# Mutating a minibinder against a PRORP repeat region

A tyrosine sits at the heart of this binding site, touched by two helices of the binder. It belongs to the target, the pentacotripeptide-repeat region of a PRORP domain-containing protein from Saliceae. Every complex described here is modeled, and every binding outcome is a prediction from those models rather than a measurement.

Target sequence: MAVQVFKKMEQNGGKPNVVTYNTIIDNLCKDRLVNDAMEFLSEMLDRGIQPNVVTYNSIVHGFCNLGQLNEATRLFKEMVGKDDMPDTVTFSILVDGLCKEGMVSEAQCVFDIMPEKGVEPDVITYNALTNGLREN

Starting binder: PRPYLRIVKHYLDNPSKNPEERELMKEEFREDYEHLKRIVAERGGDPEDPIVREARALMERIEEAINA

Predicted starting complex, target first:
Amino acid sequence: MAVQVFKKMEQNGGKPNVVTYNTIIDNLCKDRLVNDAMEFLSEMLDRGIQPNVVTYNSIVHGFCNLGQLNEATRLFKEMVGKDDMPDTVTFSILVDGLCKEGMVSEAQCVFDIMPEKGVEPDVITYNALTNGLREN
Amino acid sequence: PRPYLRIVKHYLDNPSKNPEERELMKEEFREDYEHLKRIVAERGGDPEDPIVREARALMERIEEAINA
């Protein structure tokens, strides 16, 4: 549905923006079609539309939901090289994903990056880490 | 249990500047208090055990944070 609405907007002469792309990318990730979401990310870059932290957070979350943590971590590392990224939401998504897959040591490494990036840990990150570390 | 103790200590050392976040943390700290009691009990409450000493110190700090 979202992809069809996007294509219809283009056929009618509409100009997609970052919000348009973020909506499609988020819907694709929630439908577990993360590779399709990556194709839309490539398309927005090709058009000179700059992805923002919301764009990347949707895809990182999508990879985490698929259990593809190597891909999520790779994208996270790309975000570290960008201004104003990653943010609190990014860290929470990745820490939770790593903890759910039993990769608690890796989750701690991500947590330790937060102060270096000037991001304060929040309750969501705390809950994910402490639940993982309690070995429940 | 040292990584868990480290995370609890970090949040006690660095409370959020946002009052709403601090209130949400109190609910999390209540769970930590009960878990710290289990850690102490599992180690026989041994006062010479560094883990027991730190767990007890964190429990006192949690009580202060919850009641603040």

The binder has 68 residues, so any residue numbered above 100 is the target's. Around the central Tyr126, binder helix 1 covers the nonpolar Phe111 and Leu133, while helix 2 runs past Val123, Asn127 and Arg134. Each candidate is made from the best design so far, called the parent, and compared with it.

## Y11M

Tyr11, on helix 1, rests against Phe111, Pro121 and Tyr126 and hydrogen-bonds to the backbone of Asp122 and Tyr126. Y11M leaves the binder's predicted hold on the target about as it was, and the parent stays.

Methionine keeps Pro121 and Tyr126 but gives up Phe111 and the hydrogen bonds, and binder Phe29 loses touch with Tyr126. Nonpolar packing may be most of what this position needs.

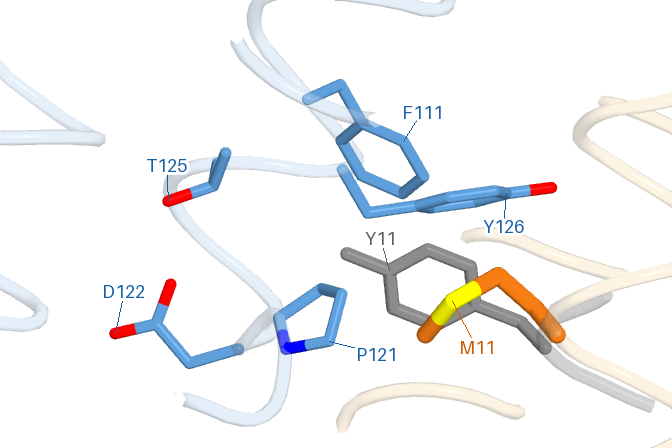
Y11M beside target Phe111, Pro121, Asp122 and Tyr126, with the old side chain gray, the new one orange and target residues blue. Each close-up shows one of several predicted models, with close polar atoms joined by dashes; a bond that most other predictions lack is treated as absent in the text.

## I7S

Ile7, on helix 1, nestles among Phe111, Tyr126 and Leu133. With I7S, the candidate is predicted to be a far poorer binder than the parent and is dropped.

The mutant cannot be placed reliably on the target. Serine is probably too small and polar to cover this hydrophobic patch.

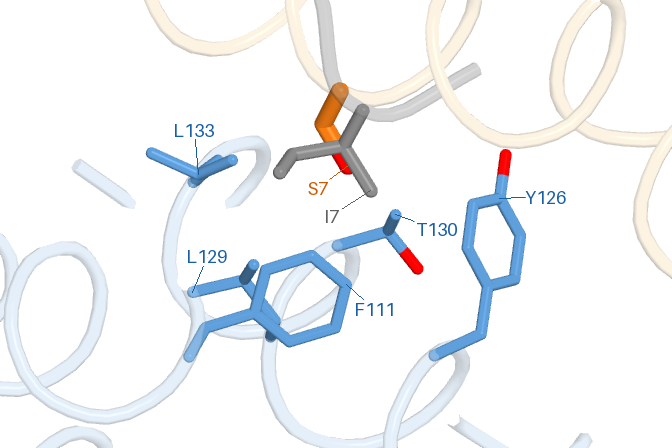
I7S among target Phe111, Tyr126, Leu129 and Leu133.

## H10W

His10, a turn further along helix 1, leans on Phe111. Carrying H10W, the design is expected to bind more strongly, and it becomes the parent.

Tryptophan keeps Phe111 and also reaches Pro121. Its larger ring system likely buries more nonpolar surface, and proline rings make good partners for aromatic faces.

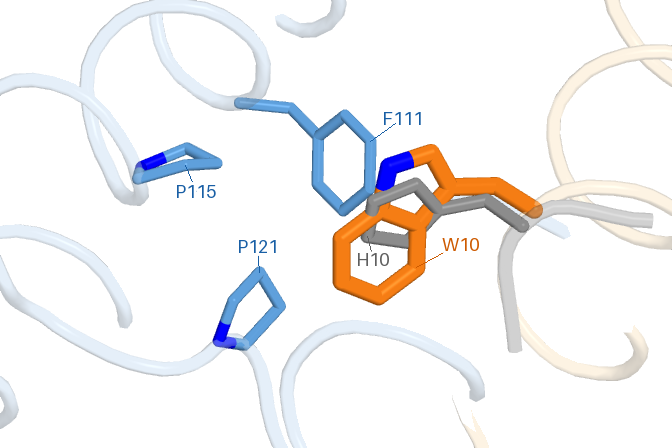
H10W with target Phe111, Pro115 and Pro121.

## H35F

His35, on helix 2, lies against Arg134. H35F leaves the computed grip essentially unchanged and is not adopted.

Phenylalanine meets the same arginine, suggesting that either flat ring can lie along its side chain.

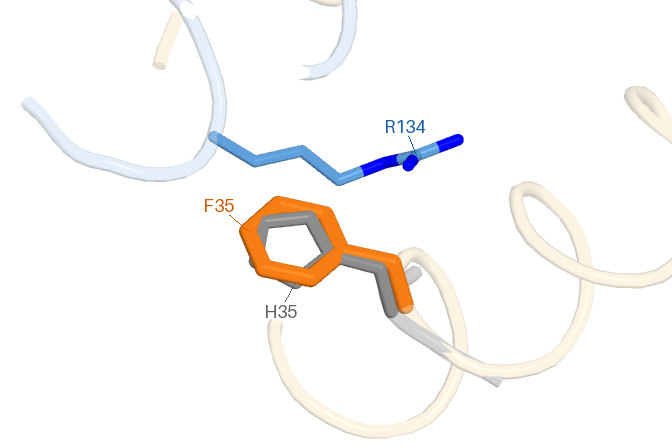
H35F next to target Arg134.

## E28M

Glu28, on helix 2, touches Tyr126 and Asn127 and hydrogen-bonds to the latter. E28M gives a binder predicted to be on par with the parent, which is retained.

Methionine touches both residues without the hydrogen bond. Its nonpolar chain may make up for the lost polar contact.

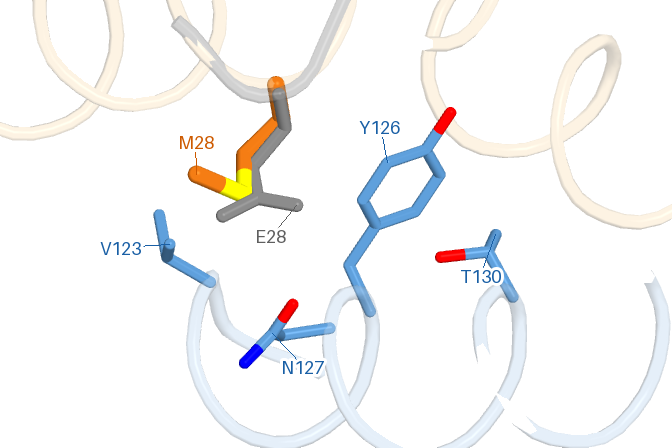
E28M near target Val123, Tyr126 and Asn127.

## P3Q, I7R and V8M

On helix 1, Pro3 grazes Gln108 and Leu133, Ile7 sits against Phe111, Tyr126, Leu129 and Leu133, and Val8 only brushes Tyr126. Carrying P3Q, I7R and V8M, the candidate is a weaker binder in the prediction and is set aside.

Gln3 and Arg7 both hydrogen-bond to Gln108, while Met8 stays peripheral. Arg7 loses Tyr126 and forms a salt bridge with Asp112. Binder Arg6 loses its links to Gln108 and Asp112, and Tyr11 leaves Pro121. The new polar contacts may simply displace existing ones, though no single mutation can be blamed.

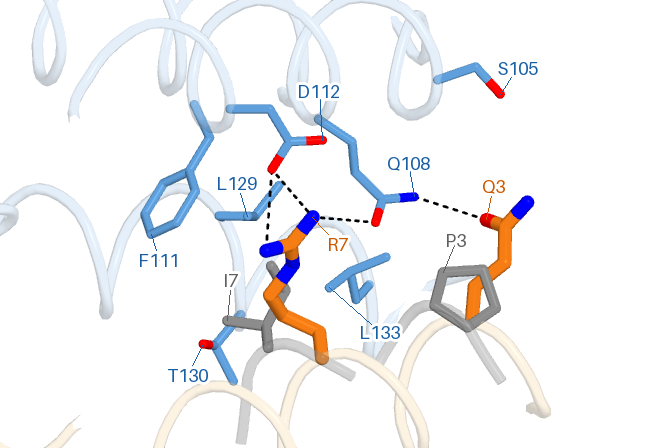
I7R and P3Q with target Gln108, Phe111, Asp112 and Leu133.

## P3F

Pro3 sits at the start of helix 1, just within reach of Gln108 and Leu133. P3F leaves the modeled hold far looser, so proline stays.

No dependable binding arrangement emerges. The phenyl ring may crowd the target, or the helix may miss proline, which often suits a first turn.

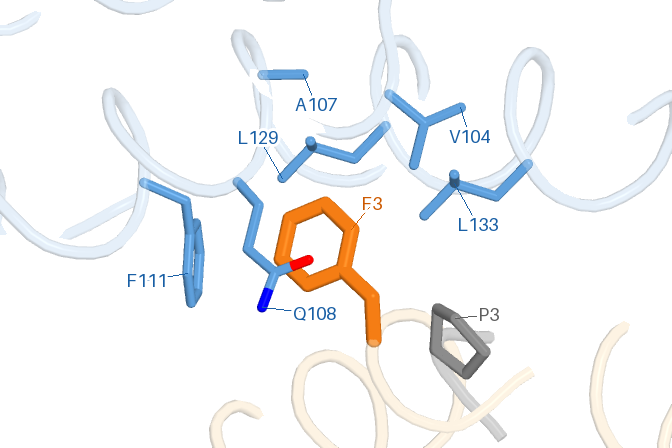
P3F facing target Gln108, Phe111, Leu129 and Leu133.

## D32L

Asp32, on helix 2, touches and hydrogen-bonds to Tyr126 and forms a salt bridge with Arg134. D32L makes for a much poorer predicted binder and is discarded.

The modeled complex is too uncertain to show new contacts. A bulkier, nonpolar side chain may fit badly beside the tyrosine hydroxyl and the charged arginine.

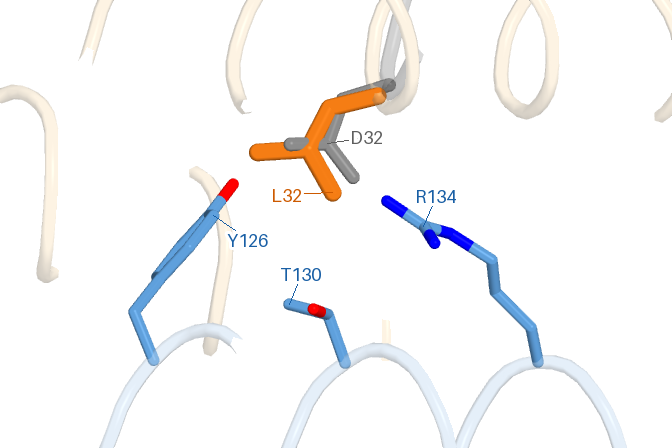
D32L laid onto the parent's pose, with target Tyr126, Thr130 and Arg134.

## Y11M, E28M and H35F

In the parent, Tyr11 contacts Phe111, Pro121, Asp122 and Tyr126, Glu28 meets Tyr126 and Asn127, and His35 lies on Arg134. Carrying Y11M, E28M and H35F together, the design is predicted to bind more strongly and becomes the parent.

Met11 touches only Tyr126, Met28 spans Val123, Tyr126 and Asn127, and Phe35 stays on Arg134. Elsewhere in the binder, Tyr4 gains a hydrogen bond to Arg134, Trp10 reaches Pro115, and the Lys17 backbone bonds to Glu120. Glu21 is no longer close to the like-charged Asp122, while Phe29 loses Tyr126.

Each mutation is about neutral alone, so the benefit belongs to the set, perhaps because it lets the whole interface settle differently.

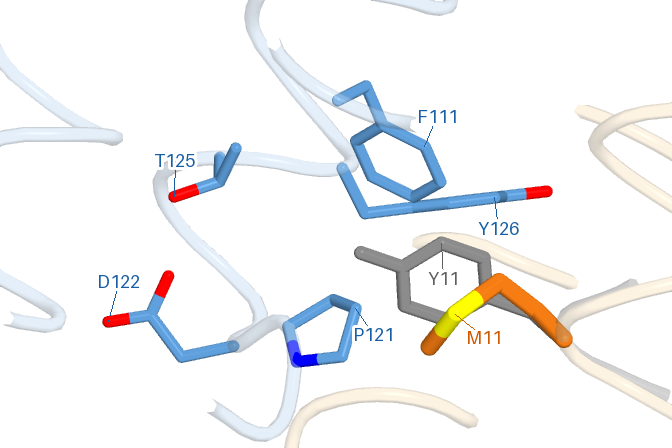
Y11M, one mutation of this set, with target Phe111, Pro121, Asp122 and Tyr126.

## P3Y, R6H and K17Y

Pro3 skims Gln108 and Leu133, Arg6 on helix 1 bonds to Gln108 and pairs with Asp112, and the loop residue Lys17 reaches Glu120 through its backbone. P3Y, R6H and K17Y leave the predicted hold much looser and are not kept.

Tyr3 presses on Gln108 and Leu133 and hydrogen-bonds to Asp112, but His6 and Tyr17 find no lasting partner. Ile7 loses Leu133, Trp10 loses Pro115, and Glu21 loses its bond to the Val123 backbone. These scattered losses seem to outweigh the local gain.

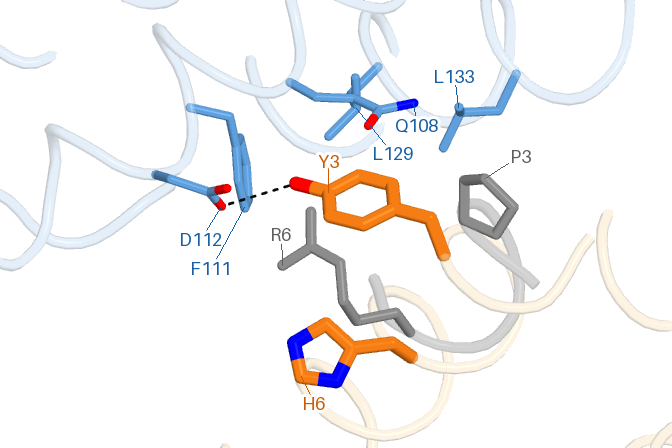
P3Y and R6H near target Gln108, Asp112 and Leu133.

## R6K, K17R and L24F

Arg6 engages Gln108 and Asp112, Lys17 bonds to Glu120, and Leu24 on helix 2 rests on Val123. With R6K, K17R and L24F, the candidate is expected to be a far poorer binder, and the parent stands.

Lys6 keeps the salt bridge but not the bond to Gln108, Arg17 hardly reaches Glu120, and Phe24 remains on Val123. Ile7 gains Gln108, but Tyr4 and Glu21 lose their hydrogen bonds and Asp32 no longer packs against Tyr126. Preserving charge and hydrophobicity apparently does not preserve geometry, although the individual effects are unresolved.

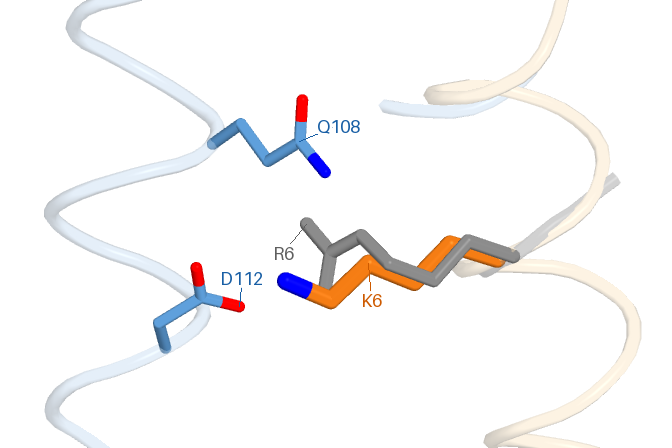
R6K with target Gln108 and Asp112.

## A68N

Ala68, at the binder's C terminus, has no consistent contact with the target. Carrying A68N, the binder is predicted to be much the same as the parent, which stays.

Asparagine finds no partner either, as is reasonable for a position away from the interface.

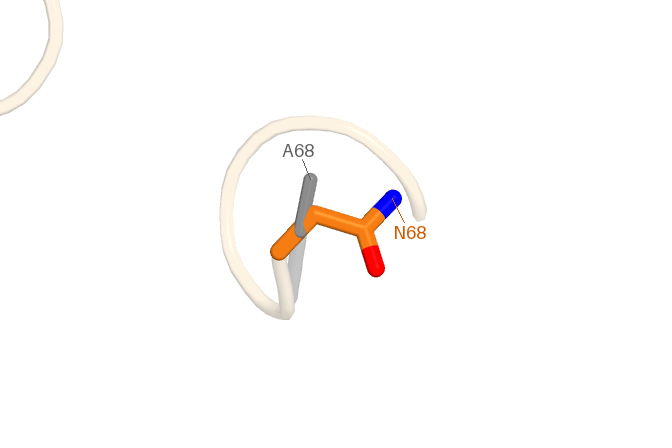
A68N, with no target residue close enough to draw.

## D32S

Asp32 still links helix 2 to Tyr126 by a hydrogen bond and to Arg134 by a salt bridge. D32S leaves the computed hold tighter, and this candidate becomes the parent.

Serine only grazes Arg134. Trp10 gains Tyr126 and loses Pro121, Ile7 leaves Tyr126, and Lys17 releases Glu120. These contacts do not readily explain the gain. Taken with D32L, the result suggests that a small polar residue suits this spot and that the charge is dispensable, perhaps because stripping water from aspartate costs more than its bonds repay.

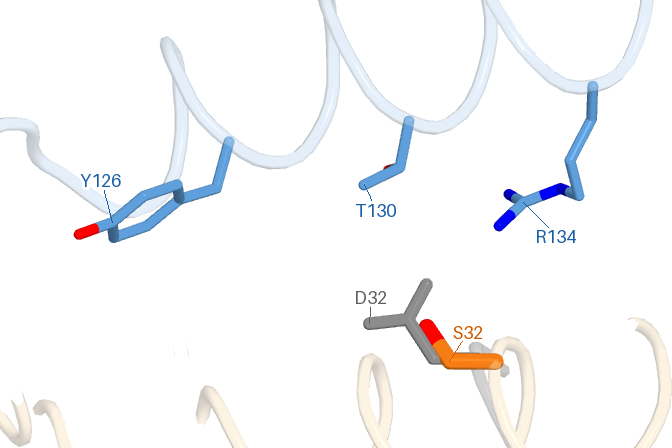
D32S with target Tyr126, Thr130 and Arg134.

## M28F

Met28 lies across Tyr126 and Asn127. M28F yields what is predicted to be a much poorer binder, so methionine is kept.

The model offers no trustworthy placement. Glutamate and methionine, both unbranched and flexible, fit here, whereas a rigid ring may be unable to adapt.

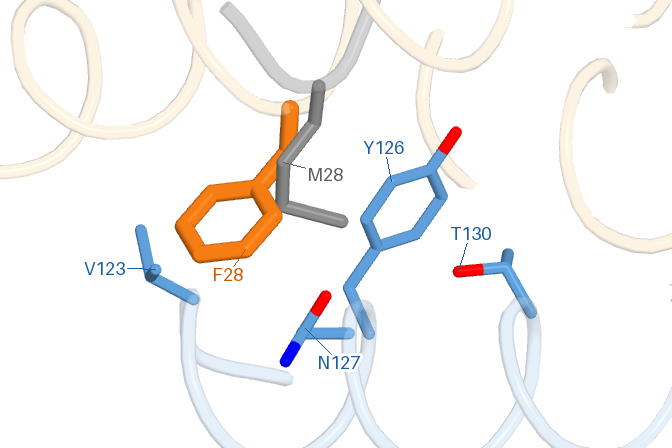
M28F beside target Val123, Tyr126 and Asn127.

## E21L

Glu21, early in helix 2, touches Val123. Carrying E21L, the candidate is expected to bind far more weakly and is dropped.

Its position on the target is unresolved. Although valine is nonpolar, glutamate bonds to its backbone in earlier parents, hinting that this edge prefers a polar side chain.

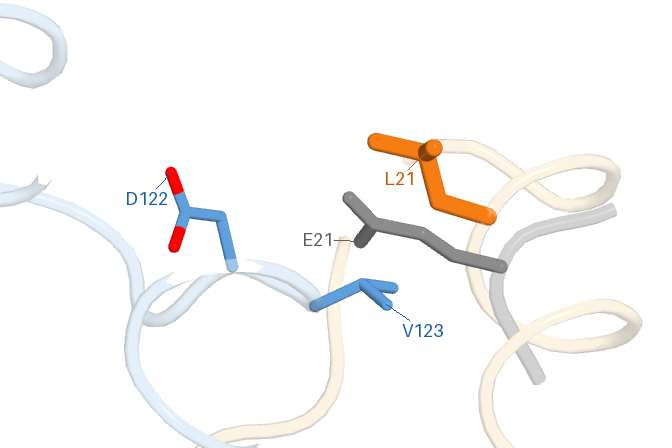
E21L near target Asp122 and Val123.

## M25I

Met25, on helix 2, bridges Val123 and Tyr126. M25I leaves the predicted grip far looser, and the parent is unchanged.

Ile25 keeps Val123 but misses Tyr126, even as Trp10 picks up Pro121 and Met28 picks up Val123. The shorter, branched side chain probably lacks the reach to cover the central tyrosine.

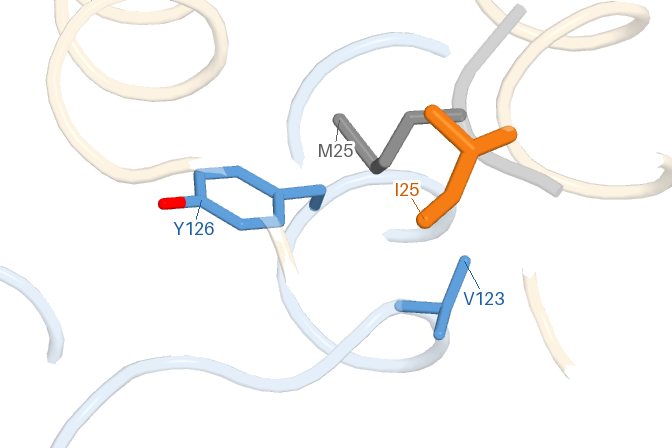
M25I with target Val123 and Tyr126.

## E21I

Glu21, resting on Val123, now changes to isoleucine. With E21I, the design is computed to be a far poorer binder and is not carried forward.

As with leucine, no convincing complex forms in the model. The shared result points toward lost polarity or charge more than one particular shape.

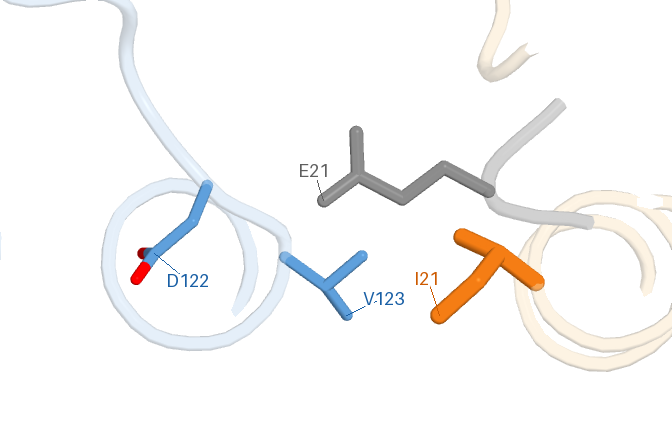
E21I beside target Asp122 and Val123.

## P3W

Pro3 makes only glancing contact with Gln108 and Leu133. Carrying P3W, the binder is predicted to be much weaker, and proline remains.

There is no reliable pose to inspect. Like P3F, this suggests that a light contact need not mean there is room for a large ring.

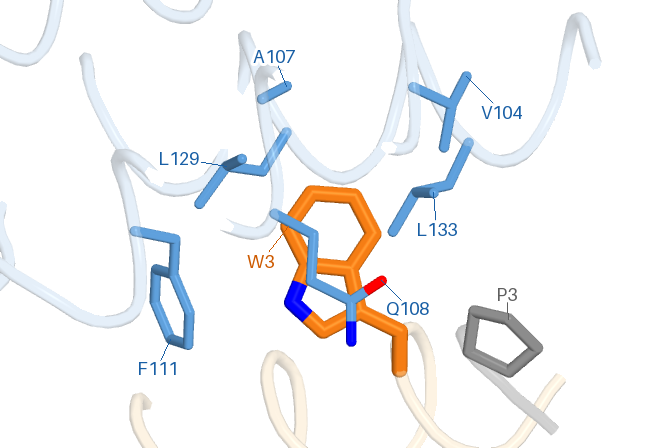
P3W facing target Gln108, Phe111, Leu129 and Leu133.

## P3S, Y4H and M28S

Pro3 borders Gln108 and Leu133, its neighbor Tyr4 covers Thr130, Leu133 and Arg134 and hydrogen-bonds to that arginine, and Met28 meets Tyr126 and Asn127. P3S, Y4H and M28S leave the modeled hold far looser, so the parent is kept.

Ser3 bonds to Gln108 and touches Leu133, His4 keeps tyrosine's neighbors without its hydrogen bond, and Ser28 touches Tyr126 and bonds to Asn127. Ile7 trades Leu133 for Tyr126, Trp10 trades Tyr126 for Pro121, and Met11 gains Pro121. Smaller, more polar residues plausibly bury less surface, but their effects cannot be separated.

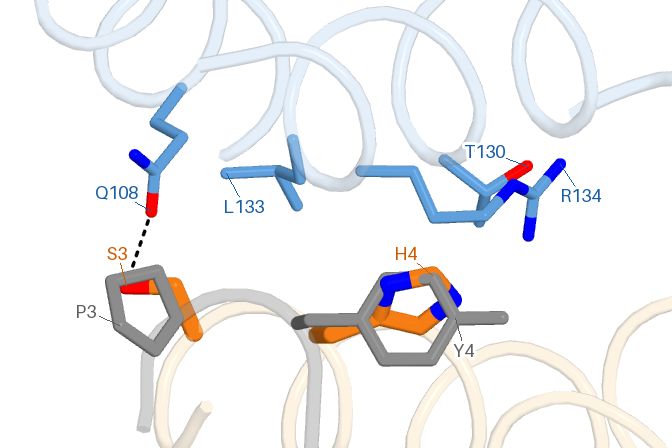
Y4H and P3S with target Gln108, Thr130, Leu133 and Arg134.

## The resulting design

The best design overall is the D32S candidate, which also carries H10W, Y11M, E28M and H35F. It is predicted to bind far better than the starting binder, and its interface is modeled with confidence.

Final sequence: PRPYLRIVKWMLDNPSKNPEERELMKEMFRESYEFLKRIVAERGGDPEDPIVREARALMERIEEAINA

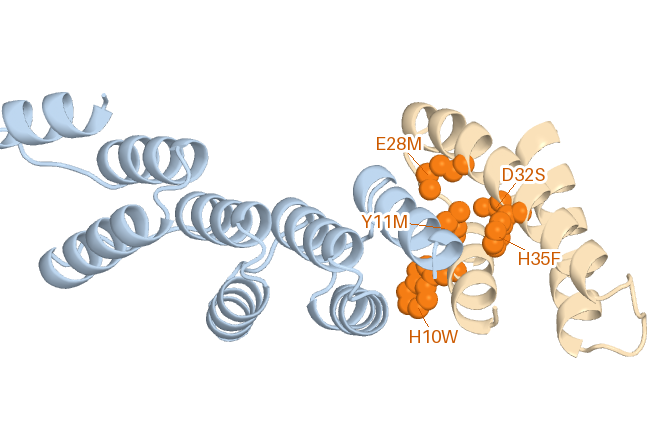
The whole final complex, with the target pale blue, the binder pale orange and side chains that differ from the start as orange spheres.

## What this target wants from a binder

The predictions favor a largely nonpolar cover over target Tyr126, Phe111 and Leu133. On binder helix 1, that means a hydrophobic Ile7 and a large aromatic Trp10, flanked by Tyr4 against Leu133 and Arg134 and by Arg6 paired with Asp112. Long, flexible methionines at binder positions 11, 25 and 28 surround Tyr126, though Met11 and Met28 show a benefit only when introduced together with Phe35.

Along helix 2, the favored design sets polar Glu21 and nonpolar Leu24 against Val123, and meets Arg134 with the charge of Glu31 and the ring of Phe35. Position 32 does best with a small polar serine.

The predictions argue against large aromatics at binder positions 3 and 28, serine at 7, branched hydrophobic residues at 21, isoleucine at 25 and leucine at 32. They favor added hydrophobic bulk only where its shape and reach suit the target surface.